Q: What chemical problem does this site pose for a binder?

A: The target, a RelE/ParE family toxin of a type II toxin-antitoxin system from the Parcubacteria group, presents a largely helical surface where leucines and isoleucines lie among lysines and arginines. A nanobody has to cover the greasy parts while accommodating the charges. All structures and binding effects here are inferred by computation, not observed.

Q: The target sequence is: MDKIKKALRKLDAKEQKLVREALILLKAGQYDTLDLKKLKGRDDIYRIRKGSIRIIFRKDRAGKIYILAIERRSNTTYNF

The starting nanobody, numbered sequentially along its chain, is: QVQLQESGGGLVQAGGSLRLSCAASGTITDDTIMGWYRQAPGKERELVAGIFYDGSAAYADSVKSRFTISRDNAKNTVYLQMNSLKPEDTAVYYCAAGLADERGFDYWGQGTQVTVSS

Predicted structure:
Amino acid sequence: MDKIKKALRKLDAKEQKLVREALILLKAGQYDTLDLKKLKGRDDIYRIRKGSIRIIFRKDRAGKIYILAIERRSNTTYNF
Amino acid sequence: QVQLQESGGGLVQAGGSLRLSCAASGTITDDTIMGWYRQAPGKERELVAGIFYDGSAAYADSVKSRFTISRDNAKNTVYLQMNSLKPEDTAVYYCAAGLADERGFDYWGQGTQVTVSS
């Protein structure tokens, strides 16, 4: 959780609210309401887009979620 | 450990309103998400709404604009205000709690029946 709190502190209040809303849906398994894509080259890493924010997470075989990054989107495309 | 106790369910006419309460006992931290789920006969249990300690909330699309989740941190209580109720909202409503960085919810209430008549 400290990684999530640290990343959130870099965001403004509106952005923090968007991330928290996405995390509620992710925890509930409501993936159809999220802009979610699996990242190319990995079977266990996913990306959620929410406004100007990107959330990257890993999902293990037991279904546990590990937040890897929370960052503002840029014009730069990332390859994994 | 956390224990959850729901109240406020009942029978209501379509278009009416109902307010559910969920009182939590035990340790609740700022990492805890609380929420409401519902299960109609023959359907899977589905999210209705969830809320962080700071009041940040998310809703299922089917209830957005009609339902409002809120919390009173001093009482460790979460509320679900349900307005403009439809027969499709008929279900057993469950309160749930869990940590934000884990899949699923670890704690569940016993459920409270909401029945919306046409």

Each step makes a replacement in the parent, the best design so far. What does G50I do in CDR2?

A: It is predicted to weaken binding greatly. The binder's G50 only grazes target I24, and with isoleucine no reliable pose emerges. A branched side chain may simply not fit.

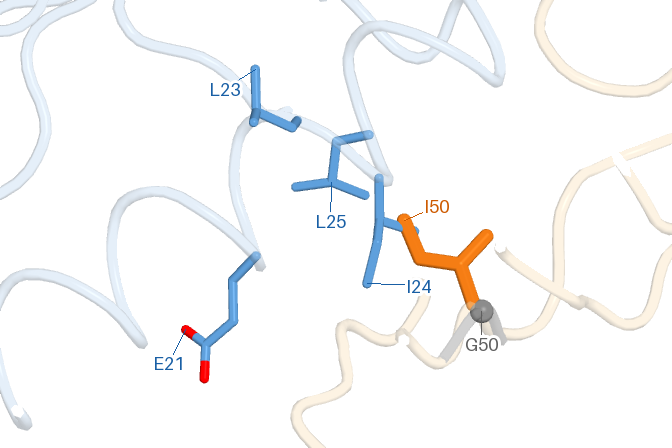
G50I on the parent's pose near target L23, I24 and L25, with the old side chain gray, the new one orange and target residues blue. Each close-up shows one of several predicted models, with close polar atoms joined by dashes; some don't hold up in repeat predictions, and the text doesn't count them.

Q: And the smaller G50T?

A: This too is expected to reduce affinity sharply, again leaving the pose uncertain. Threonine is more polar but still branched, which suggests that space beside target I24 is the constraint.

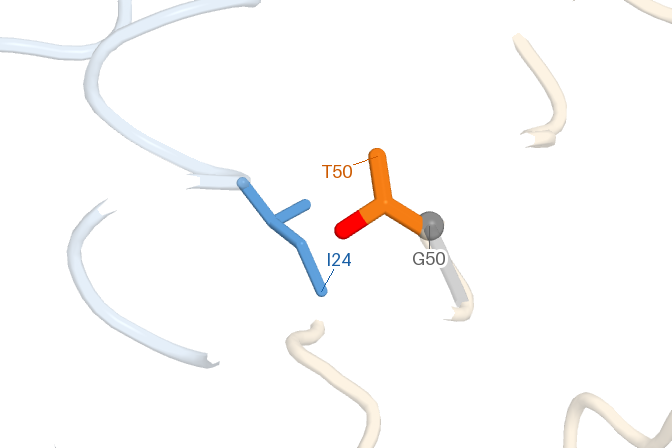
G50T overlaid on the parent's pose, beside target I24.

Q: What about F52L, also in CDR2?

A: Binding is predicted to weaken. The binder's F52 rests against target R20, L23 and I24, whereas the leucine variant has no dependable pose. A flat ring probably covers this patch better.

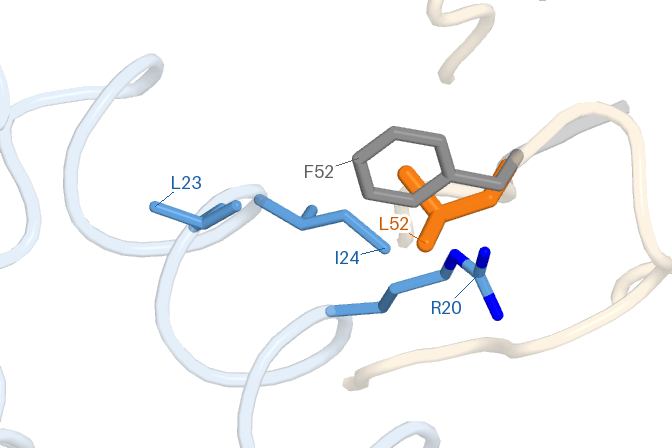
F52L overlaid on the parent's pose, with target R20, L23 and I24.

Q: How does G98F fare in CDR3?

A: It is expected to enhance affinity and becomes the parent. Glycine hardly reaches target K27, while phenylalanine lies against it, plausibly using the lysine's hydrocarbon stem. The pose also shifts: the binder's G104 and F105 give up contacts with K27, its I33 meets target L23, and its D101 forms a backbone hydrogen bond with target I67.

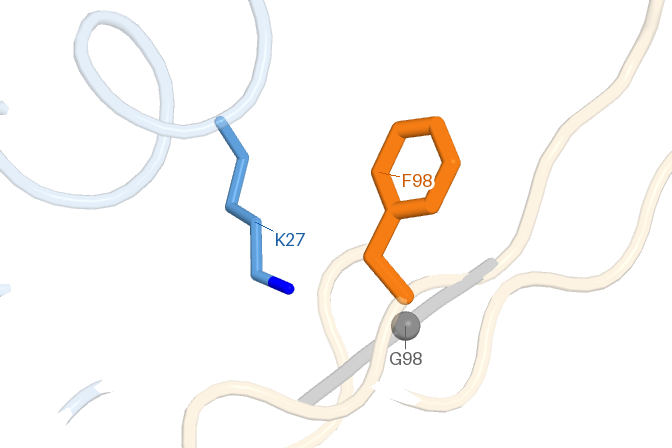
G98F beside target K27, with the old binder overlaid on the new pose.

Q: What does F52L do in this parent?

A: It is predicted to weaken binding. Leucine keeps target R20 but loses L23 and I24, supporting the idea that the ring spans the patch. Contacts elsewhere rearrange, bringing the binder's E102 near the like-charged target D2.

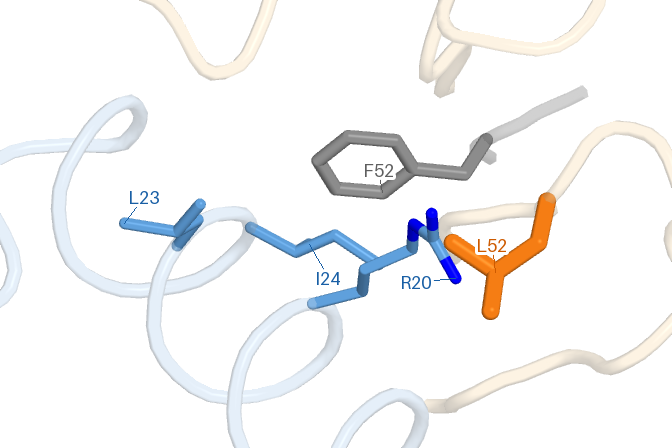
F52L with target R20, L23 and I24.

Q: And E102Y in CDR3?

A: The replacement is expected to reduce affinity. Glutamate and tyrosine make the same backbone hydrogen bond with target I67, so the contacts leave the decline unexplained.

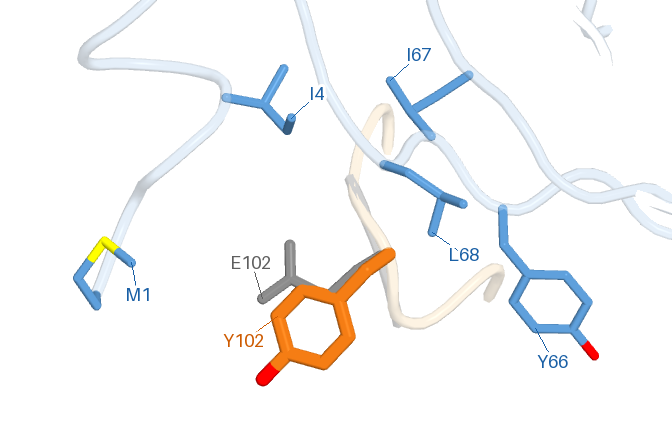
E102Y near target I4, Y66, I67 and L68.

Q: What follows from A57V in CDR2?

A: Weaker binding is predicted. Alanine brushes target E21 and I24, but valine holds no lasting contact, and the binder's D54 stops packing against target R20. The extra bulk may displace the loop.

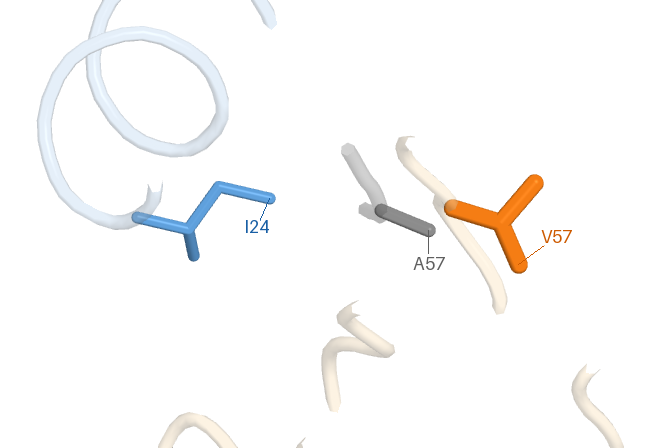
A57V beside target I24.

Q: What about its neighbor, S56R?

A: Affinity is expected to fall steeply. Serine sits against target R20, and arginine yields no trustworthy pose. A long cation near the target's K17 and R20 could bring both crowding and repulsion.

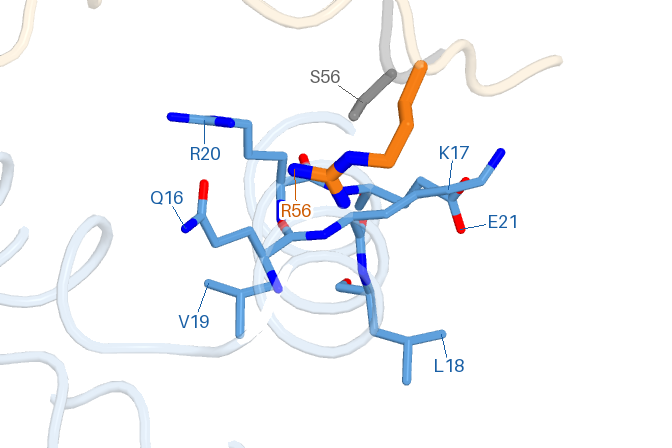
S56R overlaid on the parent's pose, near target K17, R20 and E21.

Q: How does G104S in CDR3 compare?

A: It is predicted to weaken binding. Glycine's backbone hydrogen bonds to target K64, while serine makes no persistent contact. The salt bridge from the binder's D106 to target K27 also goes, perhaps because the loop needs a conformation that glycine adopts more easily.

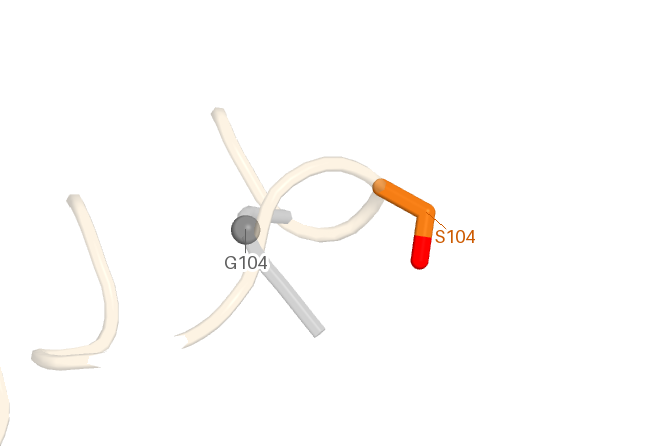
G104S, with the old binder overlaid on the new pose and no target residue close enough to draw.

Q: And E102G?

A: This step is predicted to strengthen binding and is carried forward. The position trades its backbone hydrogen bond with target I67 for one with K64, although the binder's I33 loses target L23 and K27. The contacts alone do not explain the gain; glycine may let CDR3 settle with less strain.

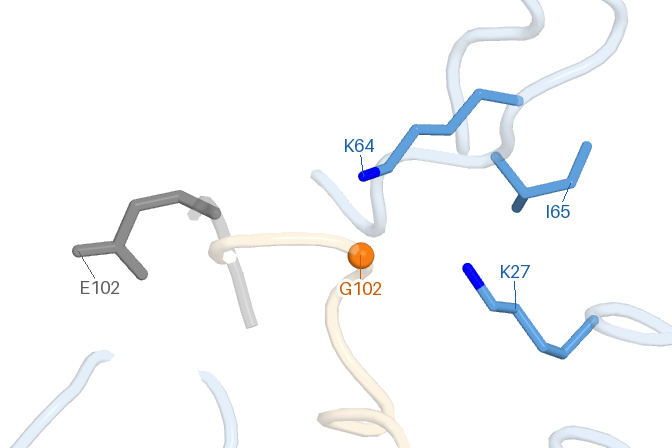
E102G near target K27, K64 and I65, with the old binder overlaid on the new pose.

Q: What does A100V do in CDR3?

A: Affinity is expected to stay about the same, so the parent stands. Alanine skims target L23 and I67, whereas valine presses on L23 and makes a backbone hydrogen bond to K27. The binder's D30 gains a salt bridge to target R9 while its D106 loses one to K27, so the changes may cancel.

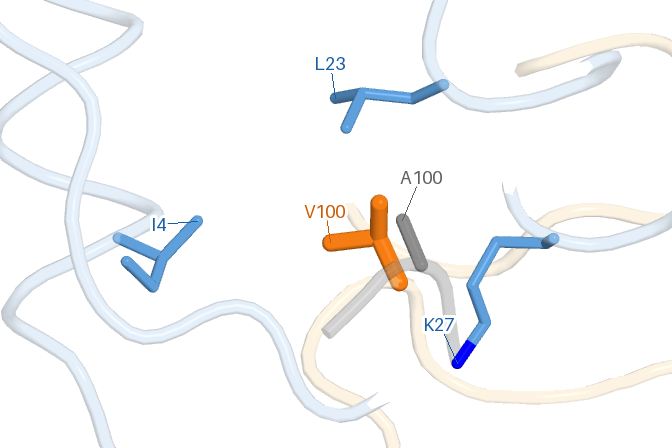
A100V with target I4, L23 and K27.

Q: What about D31E in CDR1?

A: Predicted binding is essentially unchanged, and aspartate stays. Both residues touch target K5, and the longer glutamate adds a salt bridge to it. However, it also lies against the negative target D2, which may offset the benefit.

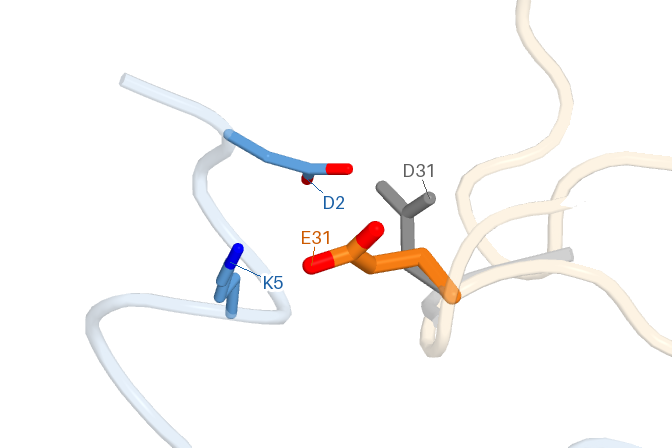
D31E with target D2 and K5.

Q: How does F52L fare with G102 in place?

A: Here it is predicted to weaken binding severely. No reliable pose remains once the ring over target R20, L23 and I24 is gone. The preference for phenylalanine thus holds across different parents.

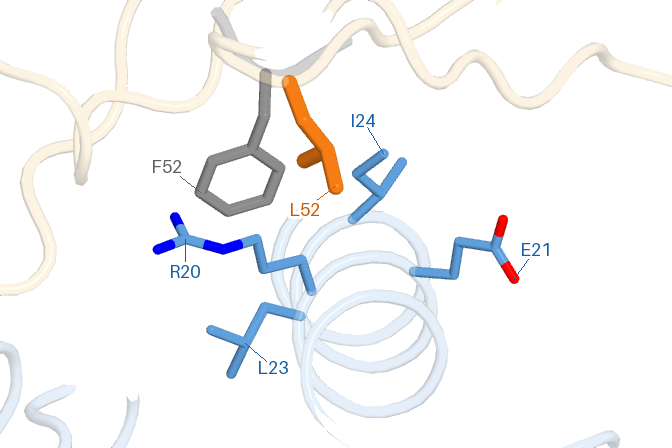
F52L with target R20, E21, L23 and I24.

Q: And G102K?

A: A large reduction in affinity is expected. Lysine loses glycine's backbone hydrogen bond to target K64 and finds no stable partner, and the binder's D106 loses its salt bridge to K27. Since glutamate and tyrosine also trail glycine, flexibility may matter here, with positive charge an added burden near the target's lysines.

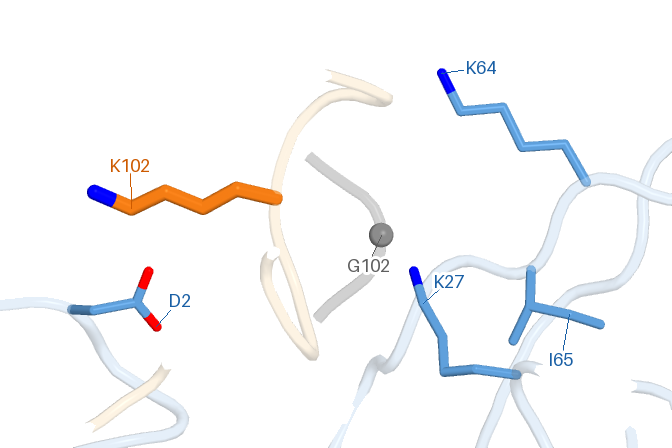
G102K near target D2, K27, K64 and I65.

Q: What comes of D101M in CDR3?

A: It is expected to enhance affinity, giving a new parent. Aspartate touches target I67 and hydrogen bonds with its backbone, but sits near the like-charged D2. Methionine instead nestles among target I4, K5, L8, L23 and I67, and the binder's D30 gains a salt bridge to R9. Filling this greasy pocket and removing the repulsion probably outweigh the loss of CDR3's polar links to target K64 and K27.

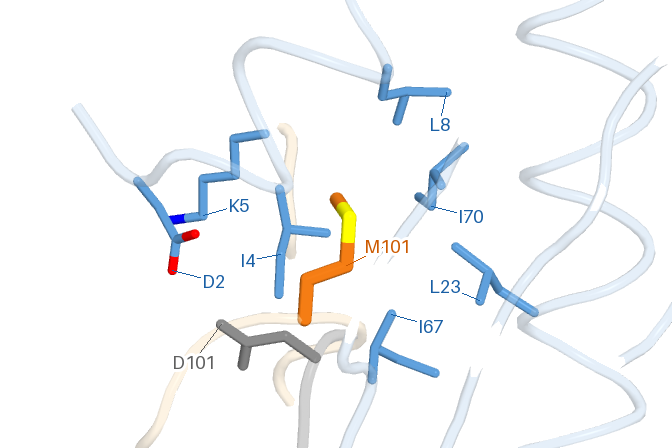
D101M among target D2, I4, K5, L8, L23 and I67.

Q: What does D31S do?

A: It is predicted to weaken binding. Serine scarcely reaches target K5, which aspartate lies against, and the binder's M101 loses K5 too. Given that glutamate is tolerated, an acidic side chain may help hold this lysine in place.

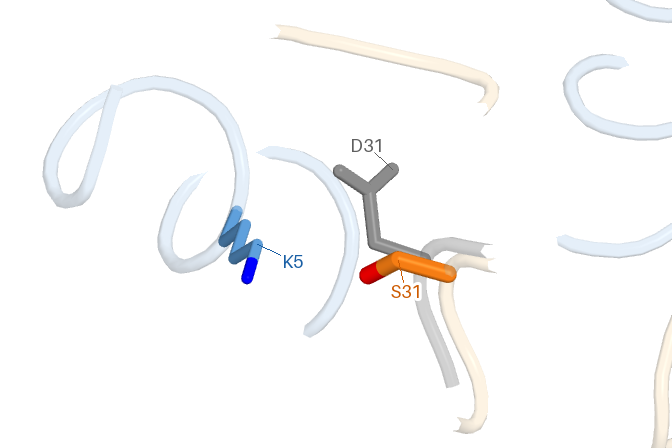
D31S beside target K5.

Q: And A100G?

A: Little change in affinity is expected, and alanine is kept. Glycine gives up target L23, and the binder's M101 loses L8 and I67. New contacts may compensate, including a salt bridge from the binder's R103 to target D2.

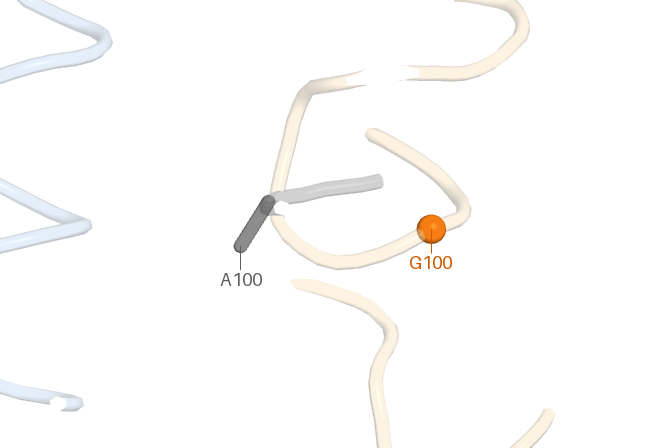
A100G, with the old binder overlaid on the new pose and no target residue close enough to draw.

Q: What about A100F?

A: This replacement is expected to reduce affinity. Phenylalanine touches target L23 as alanine does, but the binder's M101 loses L8 and L23. With glycine and valine tolerated, the ring seems too large and may crowd the methionine.

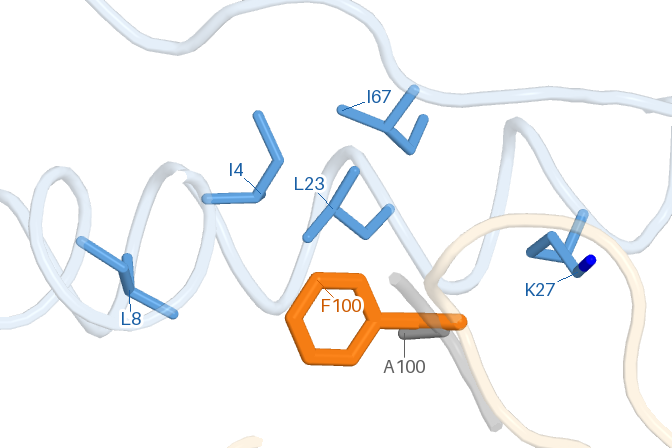
A100F with target I4, L8, L23, K27 and I67.

Q: Which design is best overall?

A: G98F+D101M+E102G is predicted to bind far more strongly than the starting nanobody, with a confidently modelled interface. Its sequence is: QVQLQESGGGLVQAGGSLRLSCAASGTITDDTIMGWYRQAPGKERELVAGIFYDGSAAYADSVKSRFTISRDNAKNTVYLQMNSLKPEDTAVYYCAAFLAMGRGFDYWGQGTQVTVSS

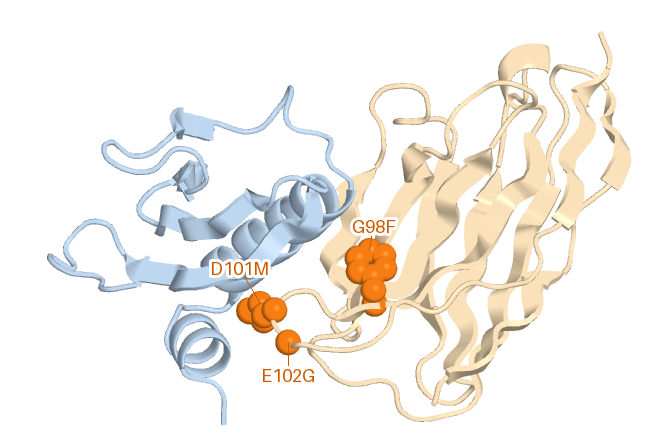
The final complex, with the target pale blue, the binder pale orange and side chains that differ from the start as orange spheres.

Q: What does this target want from a binder?

A: The predictions favor hydrophobic coverage bordered by acidic residues. That means an aromatic ring at binder position 52 over target R20, L23 and I24, another at 98 against K27, and a flexible nonpolar side chain at 101 in the pocket lined by I4, L8, L23 and I67. At the edges, the binder's D30, D31 and D54 meet target R9, K5 and R20, respectively. Its I33, Y37, L47 and A58 extend the coverage around target I24 and A28.

They also favor glycine at binder positions 50, 102 and 104, and small residues at 56, 57 and 100. The things to avoid are branching at 50 or 57, leucine at 52, serine at 31, a bulky ring at 100, and long positive side chains at 56 or 102, where the target already carries positive charge.